Minibinder substitutions against ribosomal protein uL22

The target is large ribosomal subunit protein uL22 from Gammaproteobacteria.

Target sequence: MTQTVTAKLRNYRSSAQKIRELVCLLKGRSVEKALDNLVYCQRKGAIMLKKLLESSIANAENNLGLDIDELIVSKVVVDEGATLKRFRARAKGRGTRILKRTCHVMVELKNMEEE

Starting minibinder: DPEEEREEYVEMIVNILEDFIEKNGFSEKSKEILANLIEQFEEDKSPDALERLLERVKEADMDEKQKKQMVRVIKRLLQ

Structure prediction before any mutation:
């Protein structure tokens, strides 16, 4: 039976599209490779994904007794969250609506099967 | 905006820790203690805030297994 753990981050201040662009760095890869990919990526979303991945690793250590080298990233799910509406006053006396997108991100890890 | 980026970082860390606490079945006593410590982390304005949270968790009067679990995740977030 395959054992899994997850970590989820709600209401992250980024569009889902920006985070989905980074999914290929993680999905289907060993956790060690995923971490390497994220370290070399200079995007803000990569920092978040690294933190989320670390939380999921801690879950696996606590609940499955698995080490980092025994884990594969099985799923990365990005859902669109609320869009926050901000009103910004401008020097010309005219206000501008600023839209701040959010997203929800879930990472699932599973144990590695060796043959 | 440095202040906004700091607030977003803190919000991100808090949300990650709250998810971790939920998924690891912490007792209500431990959740109450941790909620207080997380609030102190949110109010801490220093760049060392997460390290201070770690030290406060180590010293907390809570279940030792749950304390160890929290110490582990916070250490990983500090990397």
């Amino acid at each position: 039976m395959t054992q899994t753990v997850t970590a989820k981050l709600r209401n992250y201040r980024s569009s889902a599209q920006k985070i989905r662009e980074l999914v290929c760095l993680l999905k289907g890869r060993s956790v060690e490779k995923a971490l390497d990919n994220l370290v070399y990526c200079q995007r803000k979303g990569a920092i978040m994904l690294k933190k989320l991945l670390e939380s999921s690793i801690a879950n696996a250590e606590n609940n499955l007794g698995l080490d980092i080298d025994e884990l594969i990233v099985s799923k990365v799910v990005v859902d669109e969250g609320a869009t926050l509406k901000r009103f910004r006053a401008r020097a010309k006396g005219r206000g501008t609506r600023i839209l701040k997108r959010t997203c929800h991100v879930m990472v699932e890890l599973k144990n590695m099967e060796e043959e | 905006d440095p202040e906004e980026e700091r607030e977003e970082y803190v919000e991100m860390i808090v949300n990650i820790l709250e998810d971790f606490i939920e998924k690891n079945g912490f007792s209500e006593k431990s959740k109450e203690i941790l909620a207080n410590l997380i609030e102190q982390f949110e109010e801490d304005k220093s760049p060392d805030a997460l390290e201070r949270l770690l030290e406060r968790v180590k010293e907390a009067d809570m279940d030792e297994k749950q304390k160890k679990q929290m110490v582990r995740v916070i250490k990983r977030l500090l990397q």

Every structure and binding outcome here comes from computation, not measurement.

Round 1. The E4L, F20P, R76H variant is predicted to bind the target far worse than the starting design. It has no reliable modelled pose. Originally, binder Glu4 pairs with target Arg86, binder Phe20 rests against target Ala58 and Asn59, and binder Arg76 forms salt bridges with target Glu54 and Glu61. Proline may disrupt the binder's first helix, but the substitutions cannot be judged separately.

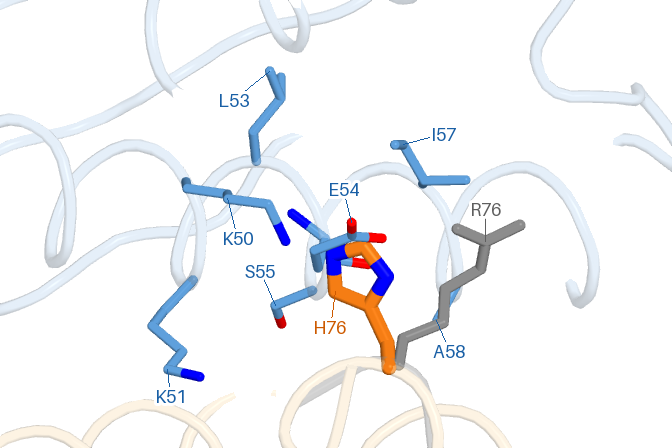
R76H, laid onto the earlier pose near target Glu54, Ile57 and Ala58, with the old side chain gray, the new one orange and target residues blue. In every panel, a dashed line is a polar contact in that particular model; the discussion ignores those that don't recur across predictions.

Round 2. Relative to the running best, E8D with I16V makes a much poorer predicted binder. Both shorten side chains in the first helix. Binder Asp8 stays against target Arg13 but loses the salt bridge to target Lys44. Binder Val16 only grazes target Lys51 and Leu52, where isoleucine fits closely, so lost reach may be the cost.

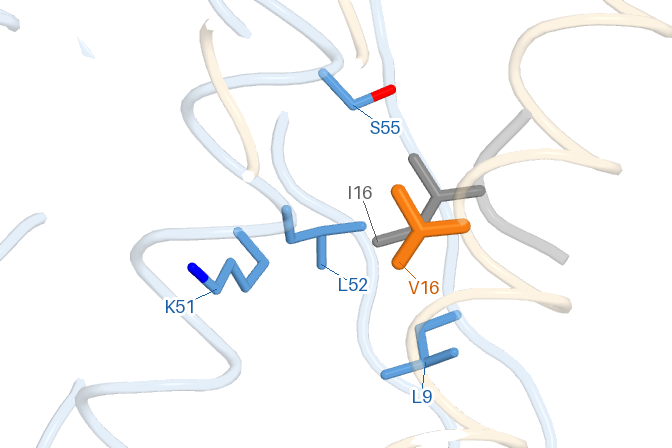
I16V beside target Leu9, Lys51, Leu52 and Ser55.

Round 3. According to the prediction, K23N with Q69M leaves the binder about as good at holding the target. Binder Asn23 gives up lysine's contact with target Thr6 and just brushes target Asn63, while binder Met69 meets target Asn62 as glutamine does. Neither original side chain appears essential.

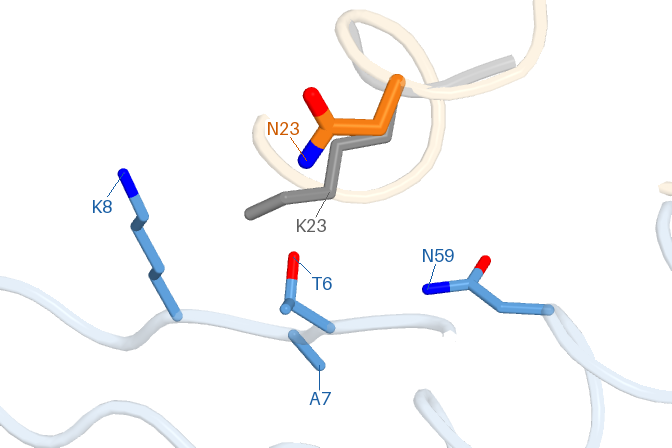
K23N near target Thr6, Lys8 and Asn59.

Round 4. According to the structural model, F20L with R76Y greatly decreases binding. Binder Leu20 scarcely reaches target Asn59 and leaves target Ala58. In the fourth helix, binder Tyr76 covers target Glu54, Ile57, Ala58 and Glu61 and hydrogen-bonds to Glu61, but lacks arginine's salt bridges. Either loss could matter.

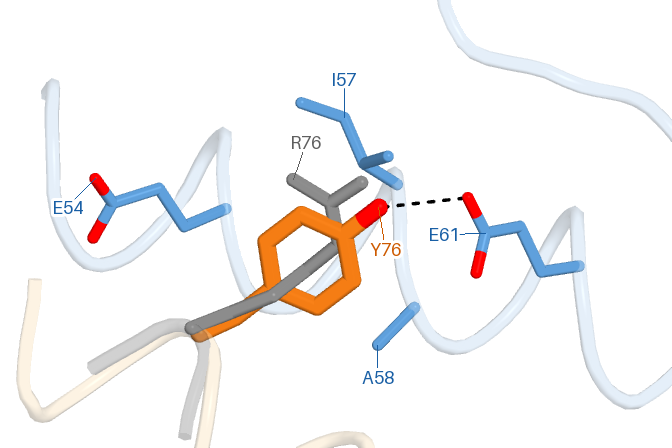
R76Y beside target Glu54, Ile57, Ala58 and Glu61.

Round 5. The F20N, R76K variant is expected to bind far worse. The model cannot place it with confidence, so its contacts are unknown. Lysine preserves the charge at binder position 76, while the small, polar Asn20 may be a poor substitute for a ring lying against the target helix.

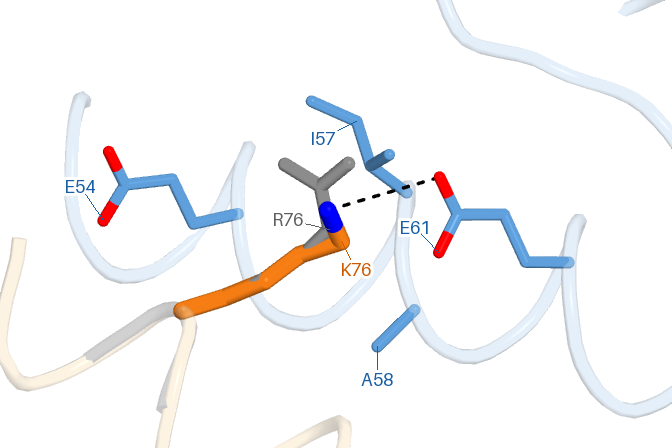
R76K with target Glu54, Ile57, Ala58 and Glu61.

Round 6. Against the running best, E8D, N15K and R76F together give a poorer predicted binder. Binder Asp8 forms salt bridges with target Arg13 and Lys44 this time, but binder Glu11 loses its own with Arg13. Binder Lys15 retains asparagine's hydrogen bond to the target Arg10 backbone and adds one to target Asn11. Binder Phe76 covers arginine's patch but cannot pair with the target glutamates, which may contribute to the decline.

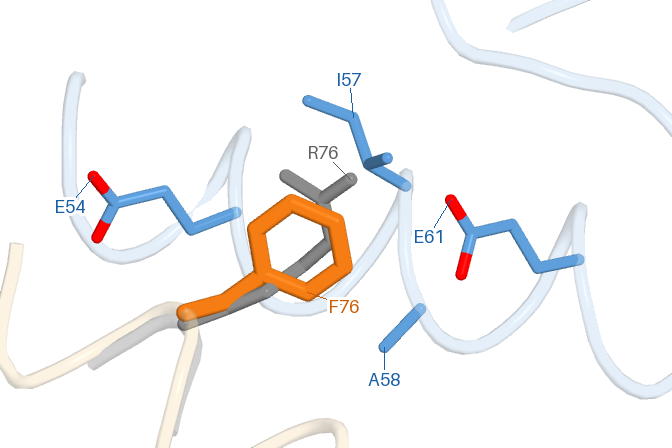
R76F against target Glu54, Ile57, Ala58 and Glu61.

Round 7. The prediction is that E11F, R72K and R76K make the binder much worse at holding the target. Binder Phe11 trades the salt bridge with target Arg13 for contact with target Asn11. Both new lysines still pair with target Glu61, but binder Lys72 loses the hydrogen bond to target Asn62, and binder Lys76 loses contact with target Ile57 and the salt bridge to target Glu54. Keeping the positive charges seems insufficient here.

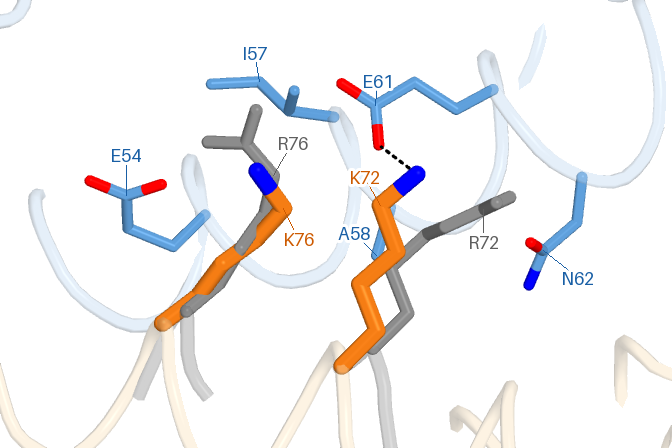
R76K and R72K near target Glu54, Glu61 and Asn62.

Round 8. In the structural model, K23R with L77G sharply decreases binding. Binder Arg23 hydrogen-bonds to target Thr6 but brings its positive charge close to target Lys8. Binder Gly77 loses leucine's snug contact and backbone hydrogen bond with target Lys51. Charge repulsion, lost packing and glycine's weak helix preference are all plausible causes.

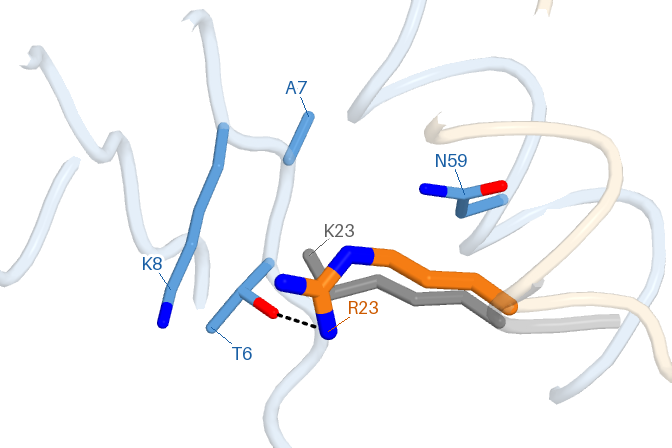
K23R beside target Thr6 and Lys8.

Round 9. The R72H, R76W variant is predicted to bind the target better. Binder His72 replaces the salt bridge to target Glu61 with a hydrogen bond and lies against Glu61 and target Asn62. Binder Trp76 spreads over target Glu54, Ile57, Ala58 and Glu61, hydrogen-bonds to Glu61, and reaches target Ile68, which the Arg, Tyr and Phe versions do not. A broad ring with a hydrogen-bond donor may suit this partly greasy, partly acidic patch, although the gain belongs to the pair. Both substitutions enter the running best.

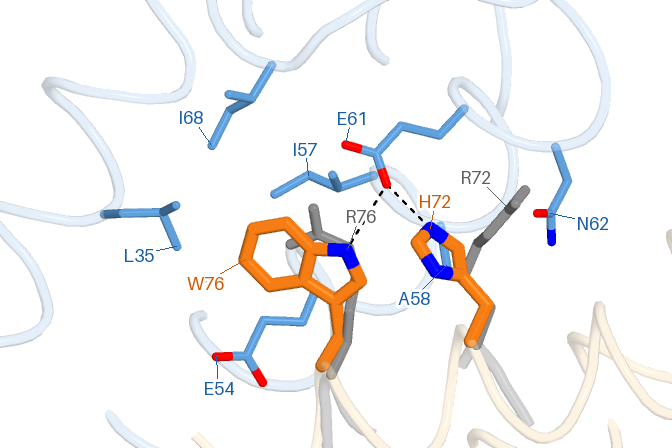
R76W and R72H with target Glu54, Ile57, Glu61, Asn62 and Ile68.

Round 10. Relative to the new running best, W76R with Q79Y yields a poorer binder in the prediction. Binder Arg76 recovers its salt bridges but loses target Ile68. At the binder's end, Tyr79 makes a backbone hydrogen bond to target Lys50, which glutamine only skims. These polar gains apparently fail to replace tryptophan's coverage, though tyrosine may carry its own cost.

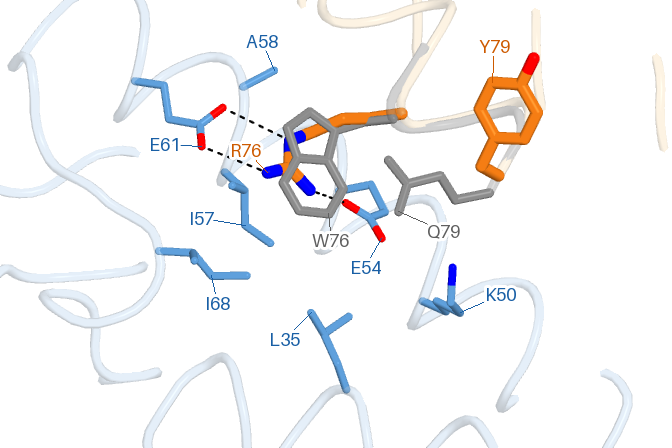
W76R and Q79Y near target Lys50, Glu54, Glu61 and Ile68.

Round 11. According to the prediction, E18Q, K23Q and Q69F make the binder better at holding the target. Binder Gln23 hydrogen-bonds to both the side chain and backbone of target Thr6, which lysine merely leans against. A neutral amide plausibly suits this strand, with target Lys8 nearby. Binder Phe69 keeps the contact with target Asn62, and binder position 18 has no lasting target contact before or after. Their separate contributions are unknown, and all three are carried forward.

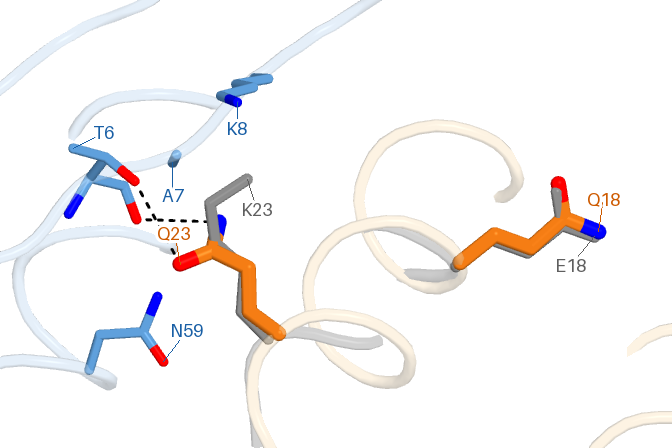
K23Q and E18Q, with target Thr6, Ala7, Lys8 and Asn59.

Round 12. According to the structural model, Q23K, F69I and L77K greatly decrease binding. Binder Lys23 still hydrogen-bonds to target Thr6, but no longer to its backbone, and binder Ile69 stays on target Asn62. Binder Lys77 abandons target Lys51 for target Glu54, perhaps because like charges repel where leucine could lie along the lysine's hydrocarbon stem.

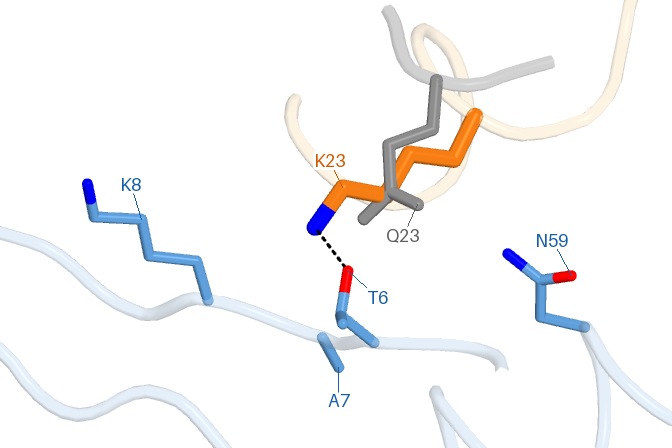
Q23K near target Thr6, Lys8 and Asn59.

Round 13. The Y9L, D19Y, L77Q variant is expected to bind much worse. No dependable pose emerges. In the running best, binder Tyr9 only grazes target Lys51, binder Leu77 sits against it, and binder Asp19 hydrogen-bonds to the target Lys8 backbone. Changing the latter two may unsettle both binding helices at once.

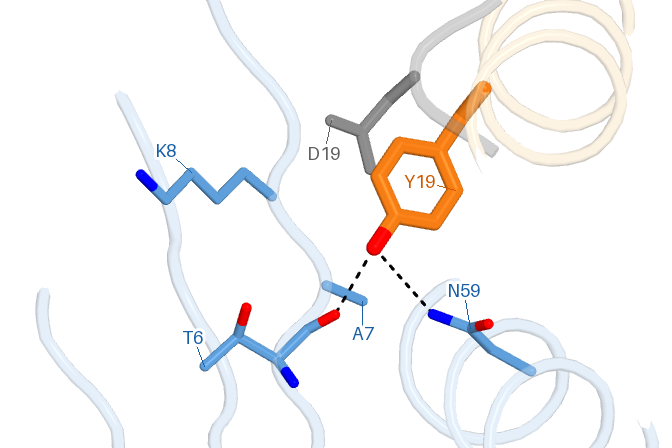
D19Y near target Thr6, Ala7 and Lys8.

Round 14. Compared with the running best, F69Q, H72K and W76R make a poorer predicted binder. Binder Gln69 still touches target Asn62. Binder Lys72 and Arg76 form salt bridges with target Glu61, but position 72 loses target Asn62 and position 76 loses target Ile68. As in round 10, ring coverage seems to serve this surface better than added charge pairs.

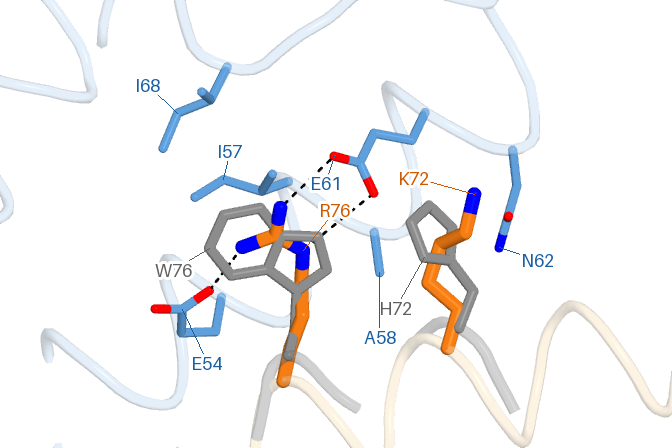
W76R and H72K with target Glu54, Glu61, Asn62 and Ile68.

Round 15. By the prediction, E8M with D19N leaves the binder far worse at holding the target. Binder Met8 stays against target Arg13 but cannot form glutamate's salt bridge with target Lys44. Binder Asn19 keeps aspartate's contacts with target Lys8. Both substitutions remove negative charge facing basic target residues, which may explain the drop.

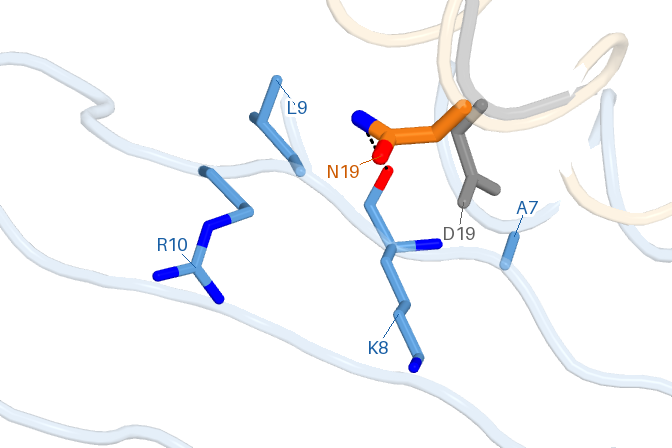
D19N beside target Lys8, Leu9 and Arg10.

Round 16. The structural model has D19N with E39D strongly decreasing binding. Binder Asn19 still touches target Lys8, but this time its hydrogen bond to that backbone is gone, as is binder Gln23's to the target Thr6 backbone. Binder position 39, in the second helix, makes no steady target contact with either residue, so suspicion falls on the loss of Asp19.

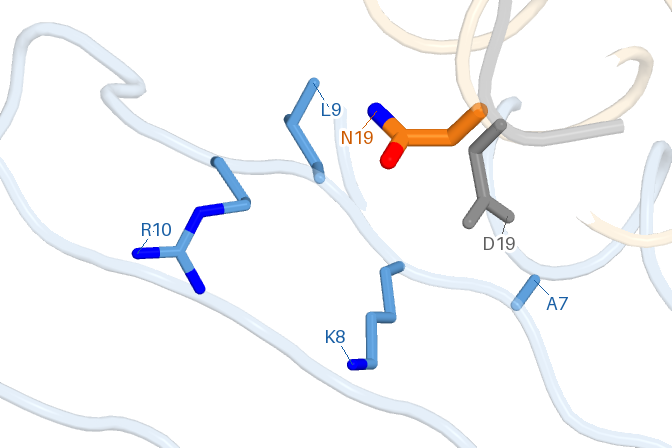
D19N with target Ala7, Lys8, Leu9 and Arg10.

Round 17. The E8K, F20Y, Q23A variant is predicted to bind far worse. Its placement is too uncertain for contacts to explain the result. Chemically, binder Lys8 puts positive charge where glutamate faces target Arg13 and Lys44, binder Tyr20 adds a hydroxyl to the ring beside target Asn59, and binder Ala23 removes the amide that bonds to target Thr6.

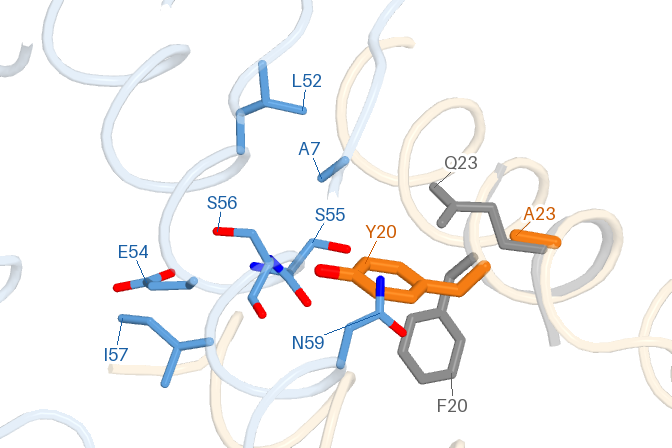
F20Y and Q23A, laid onto the earlier pose near target Ala7, Ser55 and Asn59.

Round 18. Relative to the running best, D1S with E39D gives a roughly equivalent predicted binder. Neither binder position has a steady target contact before or after, and neither substitution is kept. The tolerance of E39D here points further to D19N as the main cost in round 16.

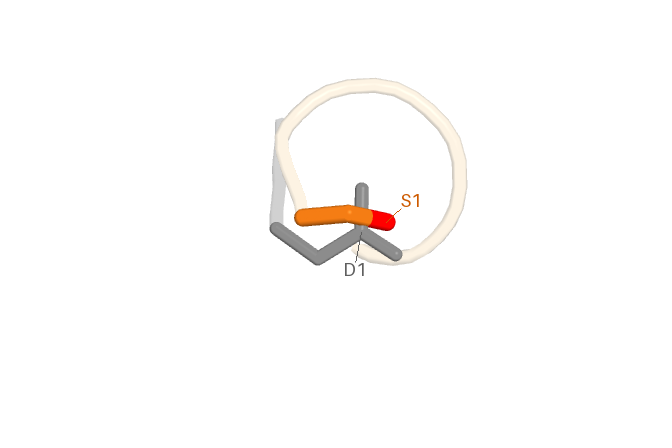
D1S, with no target residue close enough to be drawn.

The overall best is the round 11 design, which carries E18Q, K23Q, Q69F, R72H and R76W and is predicted to bind better than the start, with a confidently modelled interface.

Final sequence: DPEEEREEYVEMIVNILQDFIEQNGFSEKSKEILANLIEQFEEDKSPDALERLLERVKEADMDEKQKKFMVHVIKWLLQ

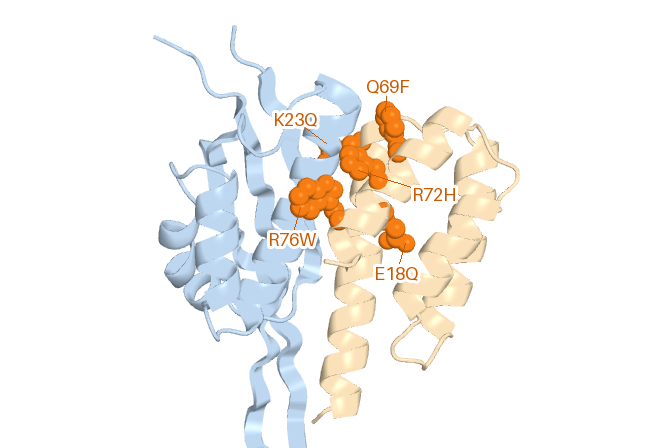
The final complex, with the target pale blue, the binder pale orange and side chains that differ from the start as orange spheres.

The predictions favor a binder that meets uL22 with its first and fourth helices, though most positions are tested only in combination. The first helix needs acids facing basic residues: binder Glu8 and Glu11 toward target Arg13 and Lys44, and especially binder Asp19 at target Lys8. Binder Asn15, Gln23 and Asn24 supply neutral hydrogen bonds to target Arg10, Thr6, Asn59 and Asn63. Between them, the models favor full-sized hydrophobic side chains, with binder Met12 and Ile16 covering target Leu9, Met48, Lys51 and Leu52, and binder Phe20 against target Asn59.

On the fourth helix, the favored pairing is binder His72 at target Glu61 and Asn62 with binder Trp76 reaching from target Glu54 to Ile68. Binder Val73 and Leu77 provide hydrophobic contact along the same target helix, while binder position 69 appears more permissive. The predictions argue against neutralizing Asp19, replacing Phe20 or Leu77, shortening Ile16, putting positive charge at binder positions 8, 23 or 77, and trading the rings at 72 and 76 for salt bridges.